The target is the flagellar protein FlgN from Planctomycetia.

Target sequence: MNGNEVAALIQQRWEILDQLLSISRLQMTAIERGQMSELMRLLSEKQKPLNKLIELGNQIGVASADDSEDRYWDSNDIREQCRRQQDDCEKMNLELLAIEAECESKLSQNRDELRERLERVDSGWQAVSGYADHELHATSGGSLDLSSD

Starting minibinder: MSKPEDYIDDAAEWLSVQRILLRRALFGPDPPDPDELEELAKRLEIIAEKAEESEEAFEKLEDELEEEE

Predicted structure:
């Protein structure tokens, strides 16, 4: 595959990464606002561009089998443009991964908070003594209060 | 229909699977194993089907969070 064909694939990759970044930023906002229905919609919307990115990565991988240093290029301008777009893609990759990692961390925190609230409701205000020492009881290693229940 | 907290877990799993796919698409110099990709695609299809069912469950979860405020 010549350099013009590789450059076209990399441009398509850039466009898909831009789309994914836009969706991931909305994803972050939905998580921060507790909008779980919107989050699921965004995750569904993100799936098609992600599938295209994977397919495109396979095409670029095959084209890159010729090592870019040995690849035929119509001009040095095209070679430099392709390199700049690859550098842009690397910056976009890093930003996208950082946003996605932060999203997962915040979503895990939301899940933990919900779990704690449900456990207080379910397991029981009947065991109030355990409530006050739930995390601090790690110092004593547990209480044998069979009469409080 | 599943419990509301199960749909939070579904969202987290969906996000985690998408992150795996994203990392392979971005930093996988080796092409992914076609069988592995097919298995991940099947997992995503199952999750996506649940996503349509989950919209009502997430609305219920949001209601419960407001009650627990």
């Amino acid at each position: 595959m010549n350099g013009n064909e590789v450059a076209a694939l990399i441009q398509q990759r850039w466009e898909i990464l831009d789309q994914l970044l836009s969706i991931s930023r909305l994803q972050m906002t939905a998580i921060e606002r507790g909008q779980m229905s919107e989050l699921m919609r965004l995750l569904s919307e993100k799936q098609k561009p992600l599938n295209k990115l994977i397919e495109l990565g396979n095409q670029i991988g095959v084209a890159s089998a010729d090592d870019s240093e040995d690849r035929y290029w119509d001009s040095n301008d095209i070679r430099e443009q392709c390199r700049r777009q690859q550098d842009d893609c690397e910056k976009m990759n890093l930003e996208l991964l950082a946003i996605e990692a932060e999203c997962e961390s915040k979503l895990s925190q939301n899940r933990d908070e919900l779990r704690e609230r449900l456990e207080r409701v379910d397991s029981g205000w009947q065991a109030v003594s355990g409530y006050a020492d739930h995390e601090l009881h790690a110092t004593s290693g547990g209480s044998l209060d069979l009469s409080s229940d | 229909m599943s419990k509301p907290e199960d749909y939070i877990d579904d969202a987290a799993e969906w996000l985690s699977v998408q992150r795996i796919l994203l990392r392979r698409a971005l930093f996988g110099p080796d092409p992914p194993d076609p069988d592995e990709l097919e298995e991940l695609a099947k997992r995503l299809e199952i999750i996506a089907e649940k996503a349509e069912e989950s919209e009502e469950a997430f609305e219920k979860l949001e209601d419960e969070l407001e009650e627990e405020e």

Every structure and outcome here is a computer prediction, with nothing measured in the lab.

## Round 1: Ile8, Leu37 and Glu64

Does predicted binding rise after I8V/L37Q/E64D? No, it stays flat. Val8 keeps the target's Arg111 but trades Leu114 for Met36, while Gln37 lets go of target Ile54. Position 64 has no steady contact either way. The starting sequence remains the working design.

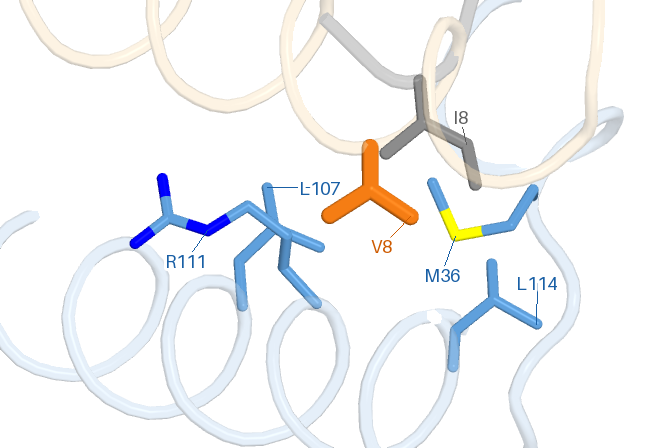
I8V, with the old side chain gray, the new one orange, and target Met36, Leu107, Arg111 and Leu114 blue. In every panel, a dashed line is a polar contact in that particular model; the description keeps to bonds found in a majority of the models.

## Round 2: Ser16, Leu26 and Leu37

Does S16H/L26Q/L37Y improve the fit with the target? No, modelled binding is unchanged. Polar Gln26 loses leucine's contacts with target Asn93 and Leu97, while positions 16 and 37 keep their partners. The binder shifts and its Glu5 forms a salt bridge with target Arg115, which may offset the loss.

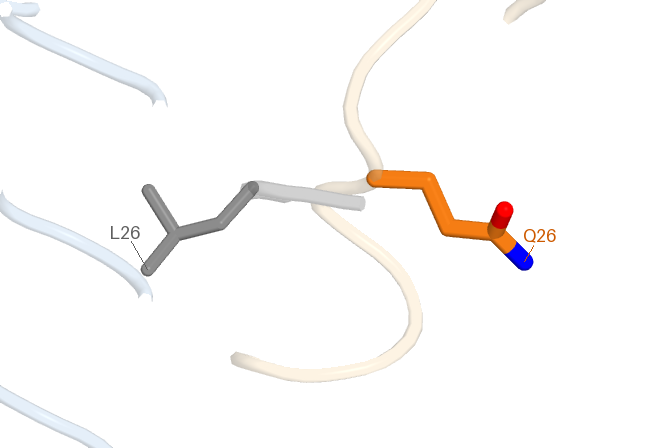
L26Q, with the old binder laid onto the new pose and no target residue close enough to draw.

## Round 3: Leu15, Ser16 and Phe58

What does L15P/S16P/F58L do to predicted affinity? It lowers it sharply. The binder's Leu15 normally rests against target Leu43, Cys103 and Glu104, but this variant cannot be placed reliably. Proline lacks a backbone hydrogen bond donor, so two in a row probably break the first helix.

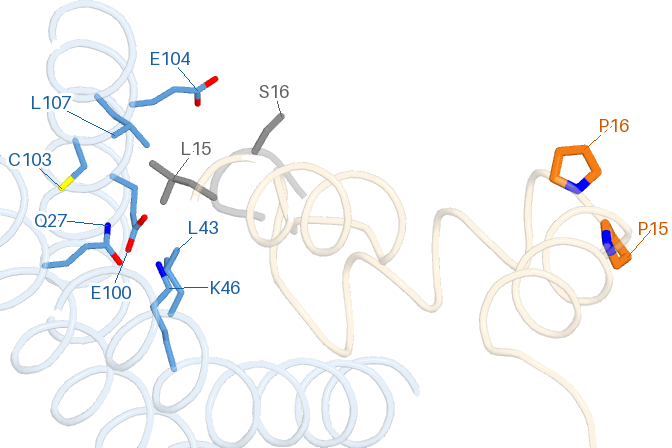
L15P/S16P laid onto the earlier pose, near target Leu43, Cys103 and Glu104.

## Round 4: Ala11, Arg19 and Glu62

Is binding expected to rise after A11D/R19Y/E62W? No, it falls, and no dependable pose emerges. The mutations remove the arginine that pairs with target Glu104 and the glutamate that hydrogen bonds to target Met36's backbone. Asp11 would also bring charge to a greasy patch, so any of the three could be responsible.

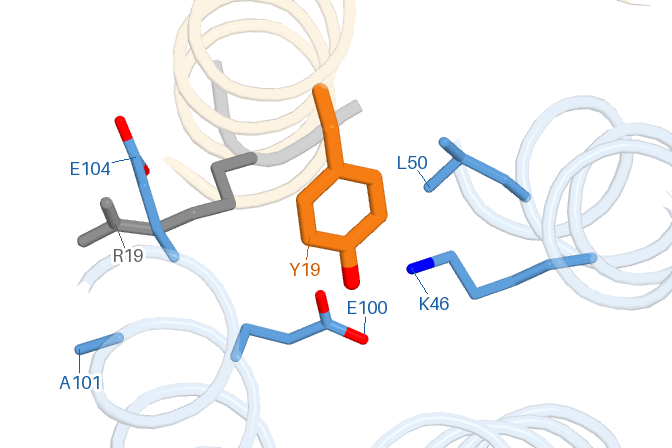
R19Y laid onto the earlier pose, near target Glu100, Ala101 and Glu104.

## Round 5: Leu26, Phe58 and Glu68

Does L26M/F58L/E68D make the interface more complementary? No, predicted binding worsens. Met26 leaves target Leu97 and reaches Arg13, Leu17 and Cys89, while Asp68 has no steady partner. Leu58 keeps target Met36 but loses Ser37 and Met40, so the missing aromatic ring may be part of the cost.

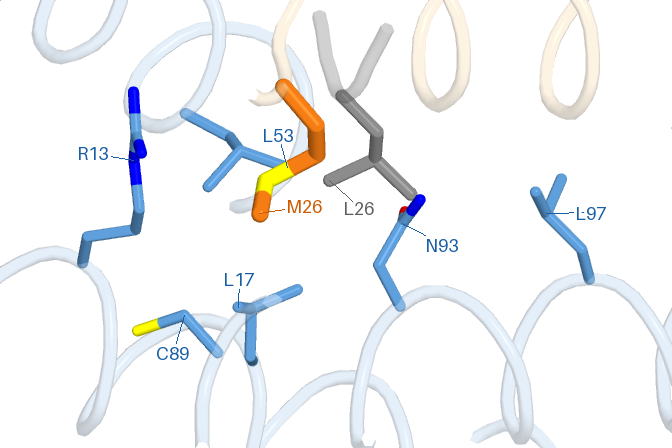
L26M among target Arg13, Leu17, Cys89, Asn93 and Leu97.

## Round 6: Arg19, Glu59 and Glu62

How does R19L/E59R/E62R affect computed affinity? It lowers it, leaving the binder's placement uncertain. Leu19 cannot replace arginine's salt bridge to target Glu104, which plausibly matters. Two charges also reverse near target Met36 and Ser37, however, so the causes cannot be separated.

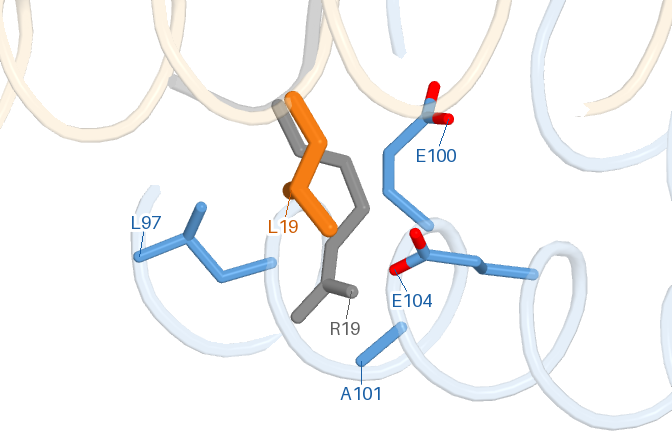
R19L beside target Leu97, Glu100, Ala101 and Glu104.

## Round 7: Gln18, Leu21 and Phe58

Does modelled binding rise after Q18S/L21M/F58M? No, it falls, with no trustworthy pose. In the working design, Gln18 hydrogen bonds to the target's Lys46, Gln47 and Leu43 backbone, and serine is probably too short to do the same. The two flexible methionines may also loosen hydrophobic packing.

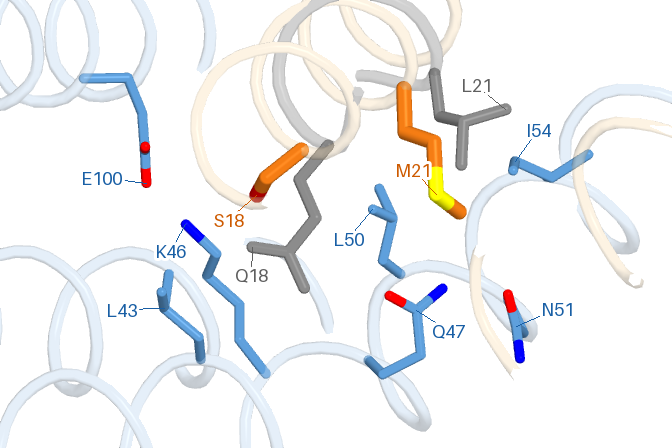
Q18S/L21M laid onto the earlier pose, near target Leu43, Lys46, Gln47, Leu50 and Ile54.

## Round 8: Leu37 and Leu65

Does L37P/L65H improve the fit? No, predicted binding is about the same. Pro37 gives up target Ile54, and His65 gives up target Leu114. These second-helix contacts may be dispensable, or new packing by the binder's Ile8 and Ala11 may compensate.

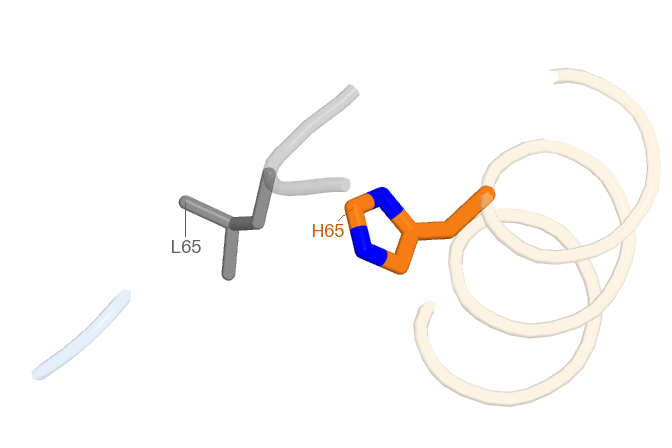
L65H, with the old binder laid onto the new pose and no target residue within drawing range.

## Round 9: Glu59

What does E59G do to expected affinity? Nothing meaningful. The binder's Glu59 only grazes target Ser37, so glycine apparently has little to lose. Nearby, binder Glu62 drops its hydrogen bond to target Met36 at no evident cost.

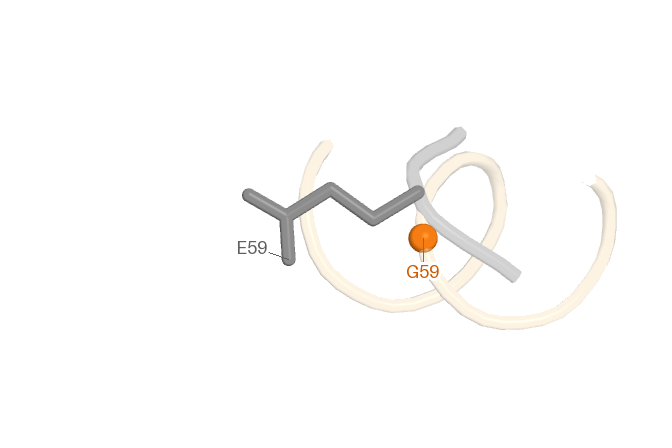
E59G, with the old binder laid onto the new pose and no target residue near enough to show.

## Round 10: Glu5

Does predicted binding rise after E5R? No, it stays level. Glu5 brushes the target's Leu114, Arg115 and Leu118, whereas Arg5 lies against Arg115. Repulsion between the two arginines may cancel any benefit from closer packing.

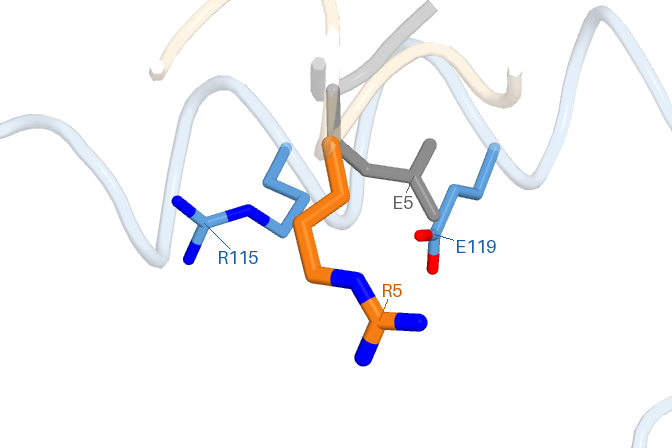
E5R near target Arg115 and Glu119, with the old binder laid onto the new pose.

## Round 11: Glu68

Does E68V improve complementarity? No, computed binding is unchanged. Glu68 skims the target's Arg117 and Val121, and valine finds no lasting contact, suggesting that this end of the binder contributes little. The working design is still the starting sequence.

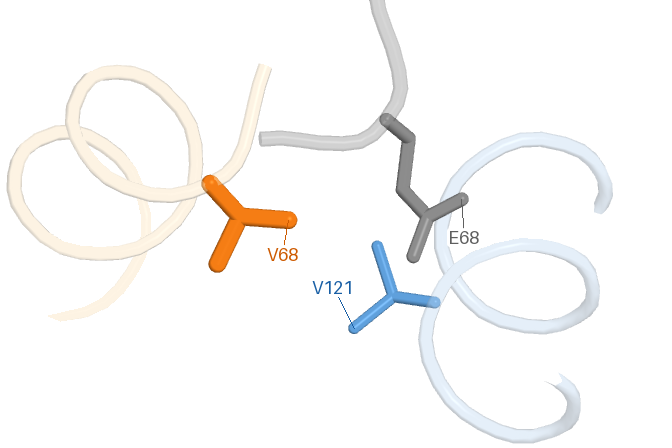
E68V near target Val121, with the old binder laid onto the new pose.

## Round 12: Leu15 and Phe58

What does L15F/F58Y do to predicted affinity? It raises it greatly. Phe15 keeps leucine's contacts with target Leu43, Cys103 and Glu104 and adds Glu100 and Leu107, suggesting that the ring fills this site more completely. Tyr58 stays on target Met36 and exchanges Ser37 and Met40 for Leu114. Neither mutation is tested alone, and both enter the working design.

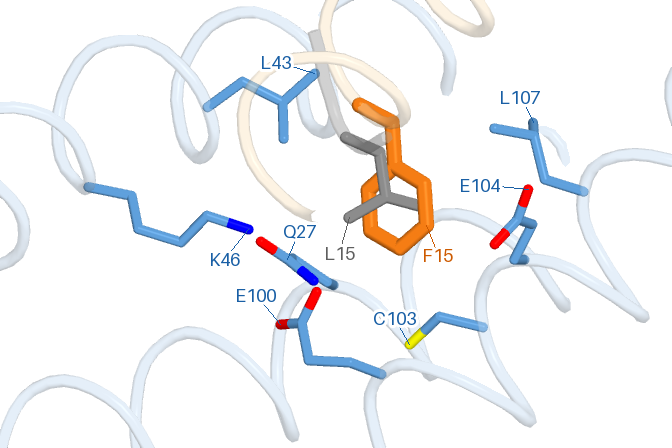
L15F among target Leu43, Glu100, Cys103, Glu104 and Leu107.

## Round 13: Ala11, Phe15 and Ala25

Is binding expected to rise after A11G/F15T/A25V? No, it falls steeply, and the binder has no convincing pose. Threonine probably cannot cover the surface that Phe15 spans. Gly11 may also destabilize the binder's helix, and Val25 may crowd target Leu53 and Ile54, where alanine fits.

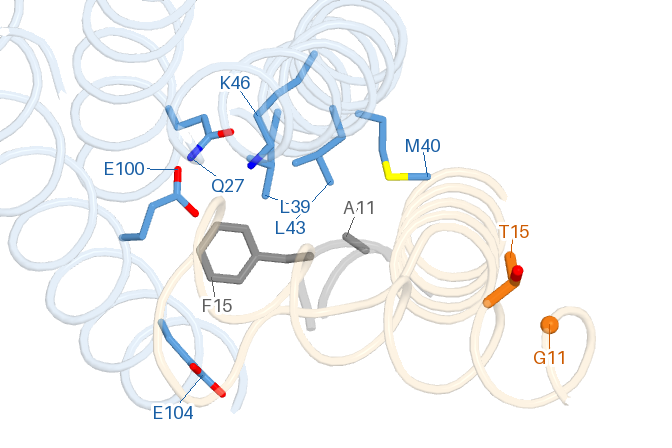
A11G/F15T laid onto the earlier pose, near target Leu39, Met40, Leu43, Glu100 and Glu104.

## Round 14: Leu22

Does L22T improve the fit with the target? Yes, modelled binding improves. Leu22 touches target Leu50 and Leu96, while the smaller threonine keeps only Leu50, so local packing does not explain the gain. It may come from an accompanying shift in pose, in which the binder's Ser16 hydrogen bonds to target Glu104. Thr22 is carried forward.

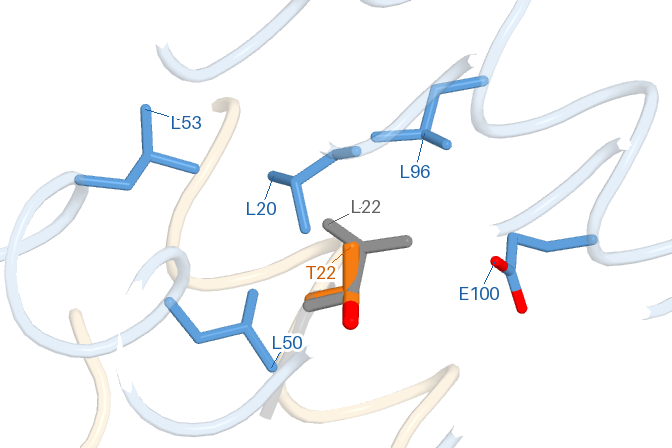
L22T near target Leu50, Leu53, Leu96 and Glu100.

## Round 15: Tyr7 and Leu26

How does Y7F/L26I affect predicted affinity? It lowers it drastically. In the working design, Leu26 contacts target Leu53, Asn93, Leu96 and Leu97, and its backbone hydrogen bonds to Arg13. Isoleucine keeps only Asn93 and Leu97, perhaps because it branches closer to the backbone. The pose also shifts and position 7, now lacking its hydroxyl, moves from target Met36 to Met40, so either mutation could be responsible.

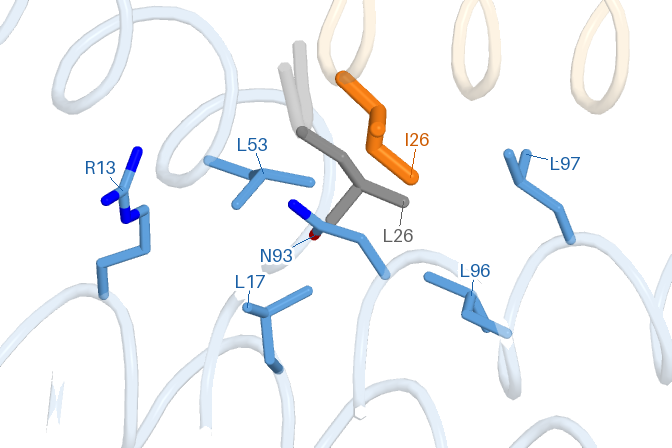
L26I among target Arg13, Leu53, Asn93, Leu96 and Leu97.

## Round 16: Ala11, Gly28 and Glu55

Does computed binding rise after A11L/G28I/E55Q? Yes, it rises. Where Ala11 hardly reaches the target, Leu11 settles against its Met36, Leu39 and Met40, a plausible hydrophobic gain. Gln55 trades hydrogen bonds to the target's backbone at Met36 and Ser37 for packing against Met40, and Ile28 just brushes target Leu97. All three join the working design, with their separate contributions unknown.

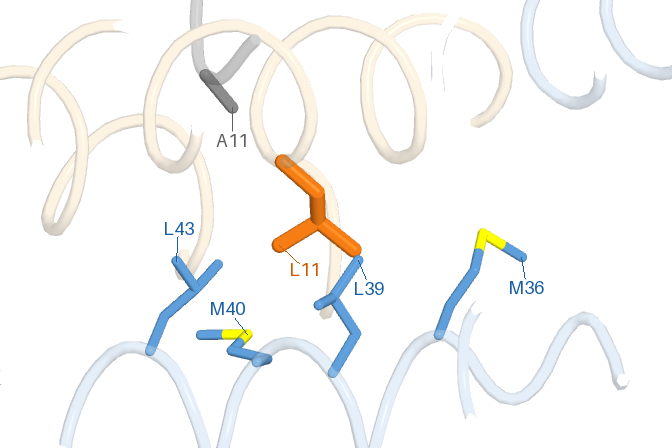
A11L near target Met36, Leu39, Met40 and Leu43, with the old binder laid onto the new pose.

## Round 17: Ile8, Ala12 and Pro32

Does I8M/A12V/P32S make the interface more complementary? No, predicted binding worsens. Met8 adds target Leu107 and Asn110, and Val12 adds target Arg111. In the binder's loop, though, Ser32 loses proline's faint contact with target Ile54, and Phe27 leaves target Gly57 and Asn58. A looser loop or crowding along the helix may outweigh the added contacts, and the mutations are dropped.

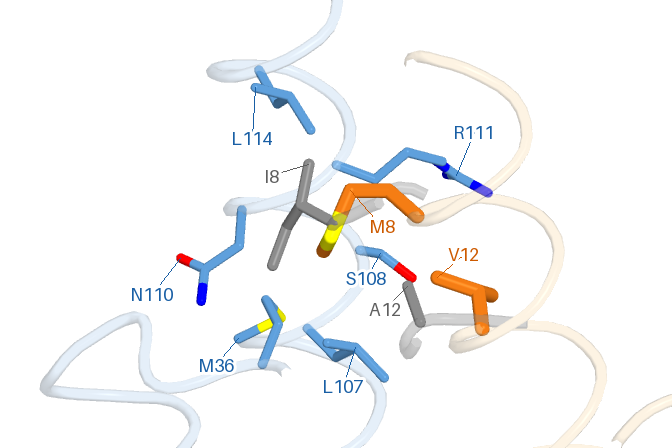
I8M/A12V beside target Met36, Leu107, Asn110, Arg111 and Leu114.

## What FlgN wants from a binder

The best design comes from round 16. It carries A11L/L15F/L22T/G28I/E55Q/F58Y and is predicted to bind far better than the start, with a confidently modelled interface.

Final sequence: MSKPEDYIDDLAEWFSVQRILTRRALFIPDPPDPDELEELAKRLEIIAEKAEESQEAYEKLEDELEEEE

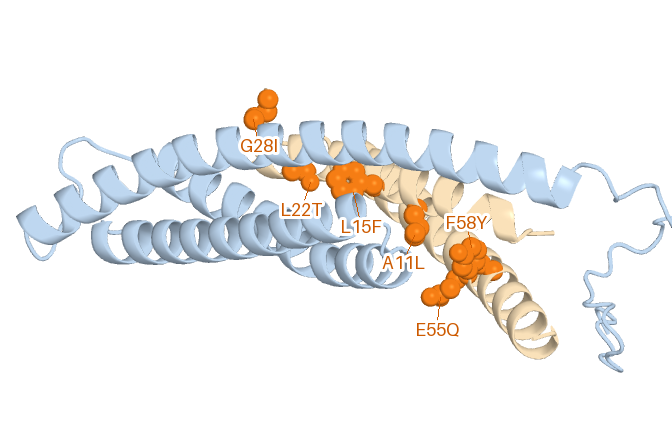
The final complex, with the target pale blue, the binder pale orange and the side chains that differ from the start as orange spheres.

The predictions favor a first helix that carries most of the interface through a hydrophobic face. Its Tyr7, Leu11 and Trp14 cover the target's patch from Met36 to Leu43, aromatic Phe15 spans target Leu43, Cys103 and Leu107, and Leu26 meets target Asn93 and Leu97. From the second helix, Gln55 and Tyr58 add packing against target Met40 and Met36.

Polar partners complete the modelled fit. The binder's acidic Asp9 pairs with target Arg111 and Arg115, basic Arg19 pairs with target Glu104, and Gln18 hydrogen bonds to target Gln47 and the Leu43 backbone. At binder position 22, threonine is favored over leucine, the only gain traced to a single mutation, and in the final design it hydrogen bonds to target Glu100.

The predictions disfavor variants that put prolines in the first helix, shrink positions 15 or 18, replace Arg19, put aspartate or glycine at 11, remove the ring at 58, or combine Y7F with L26I. Each warning rests on mutations made in groups. Single changes at binder positions 5, 59 and 68 make little difference, and extra bulk at 8 and 12 comes with no predicted gain even though it touches more of the target.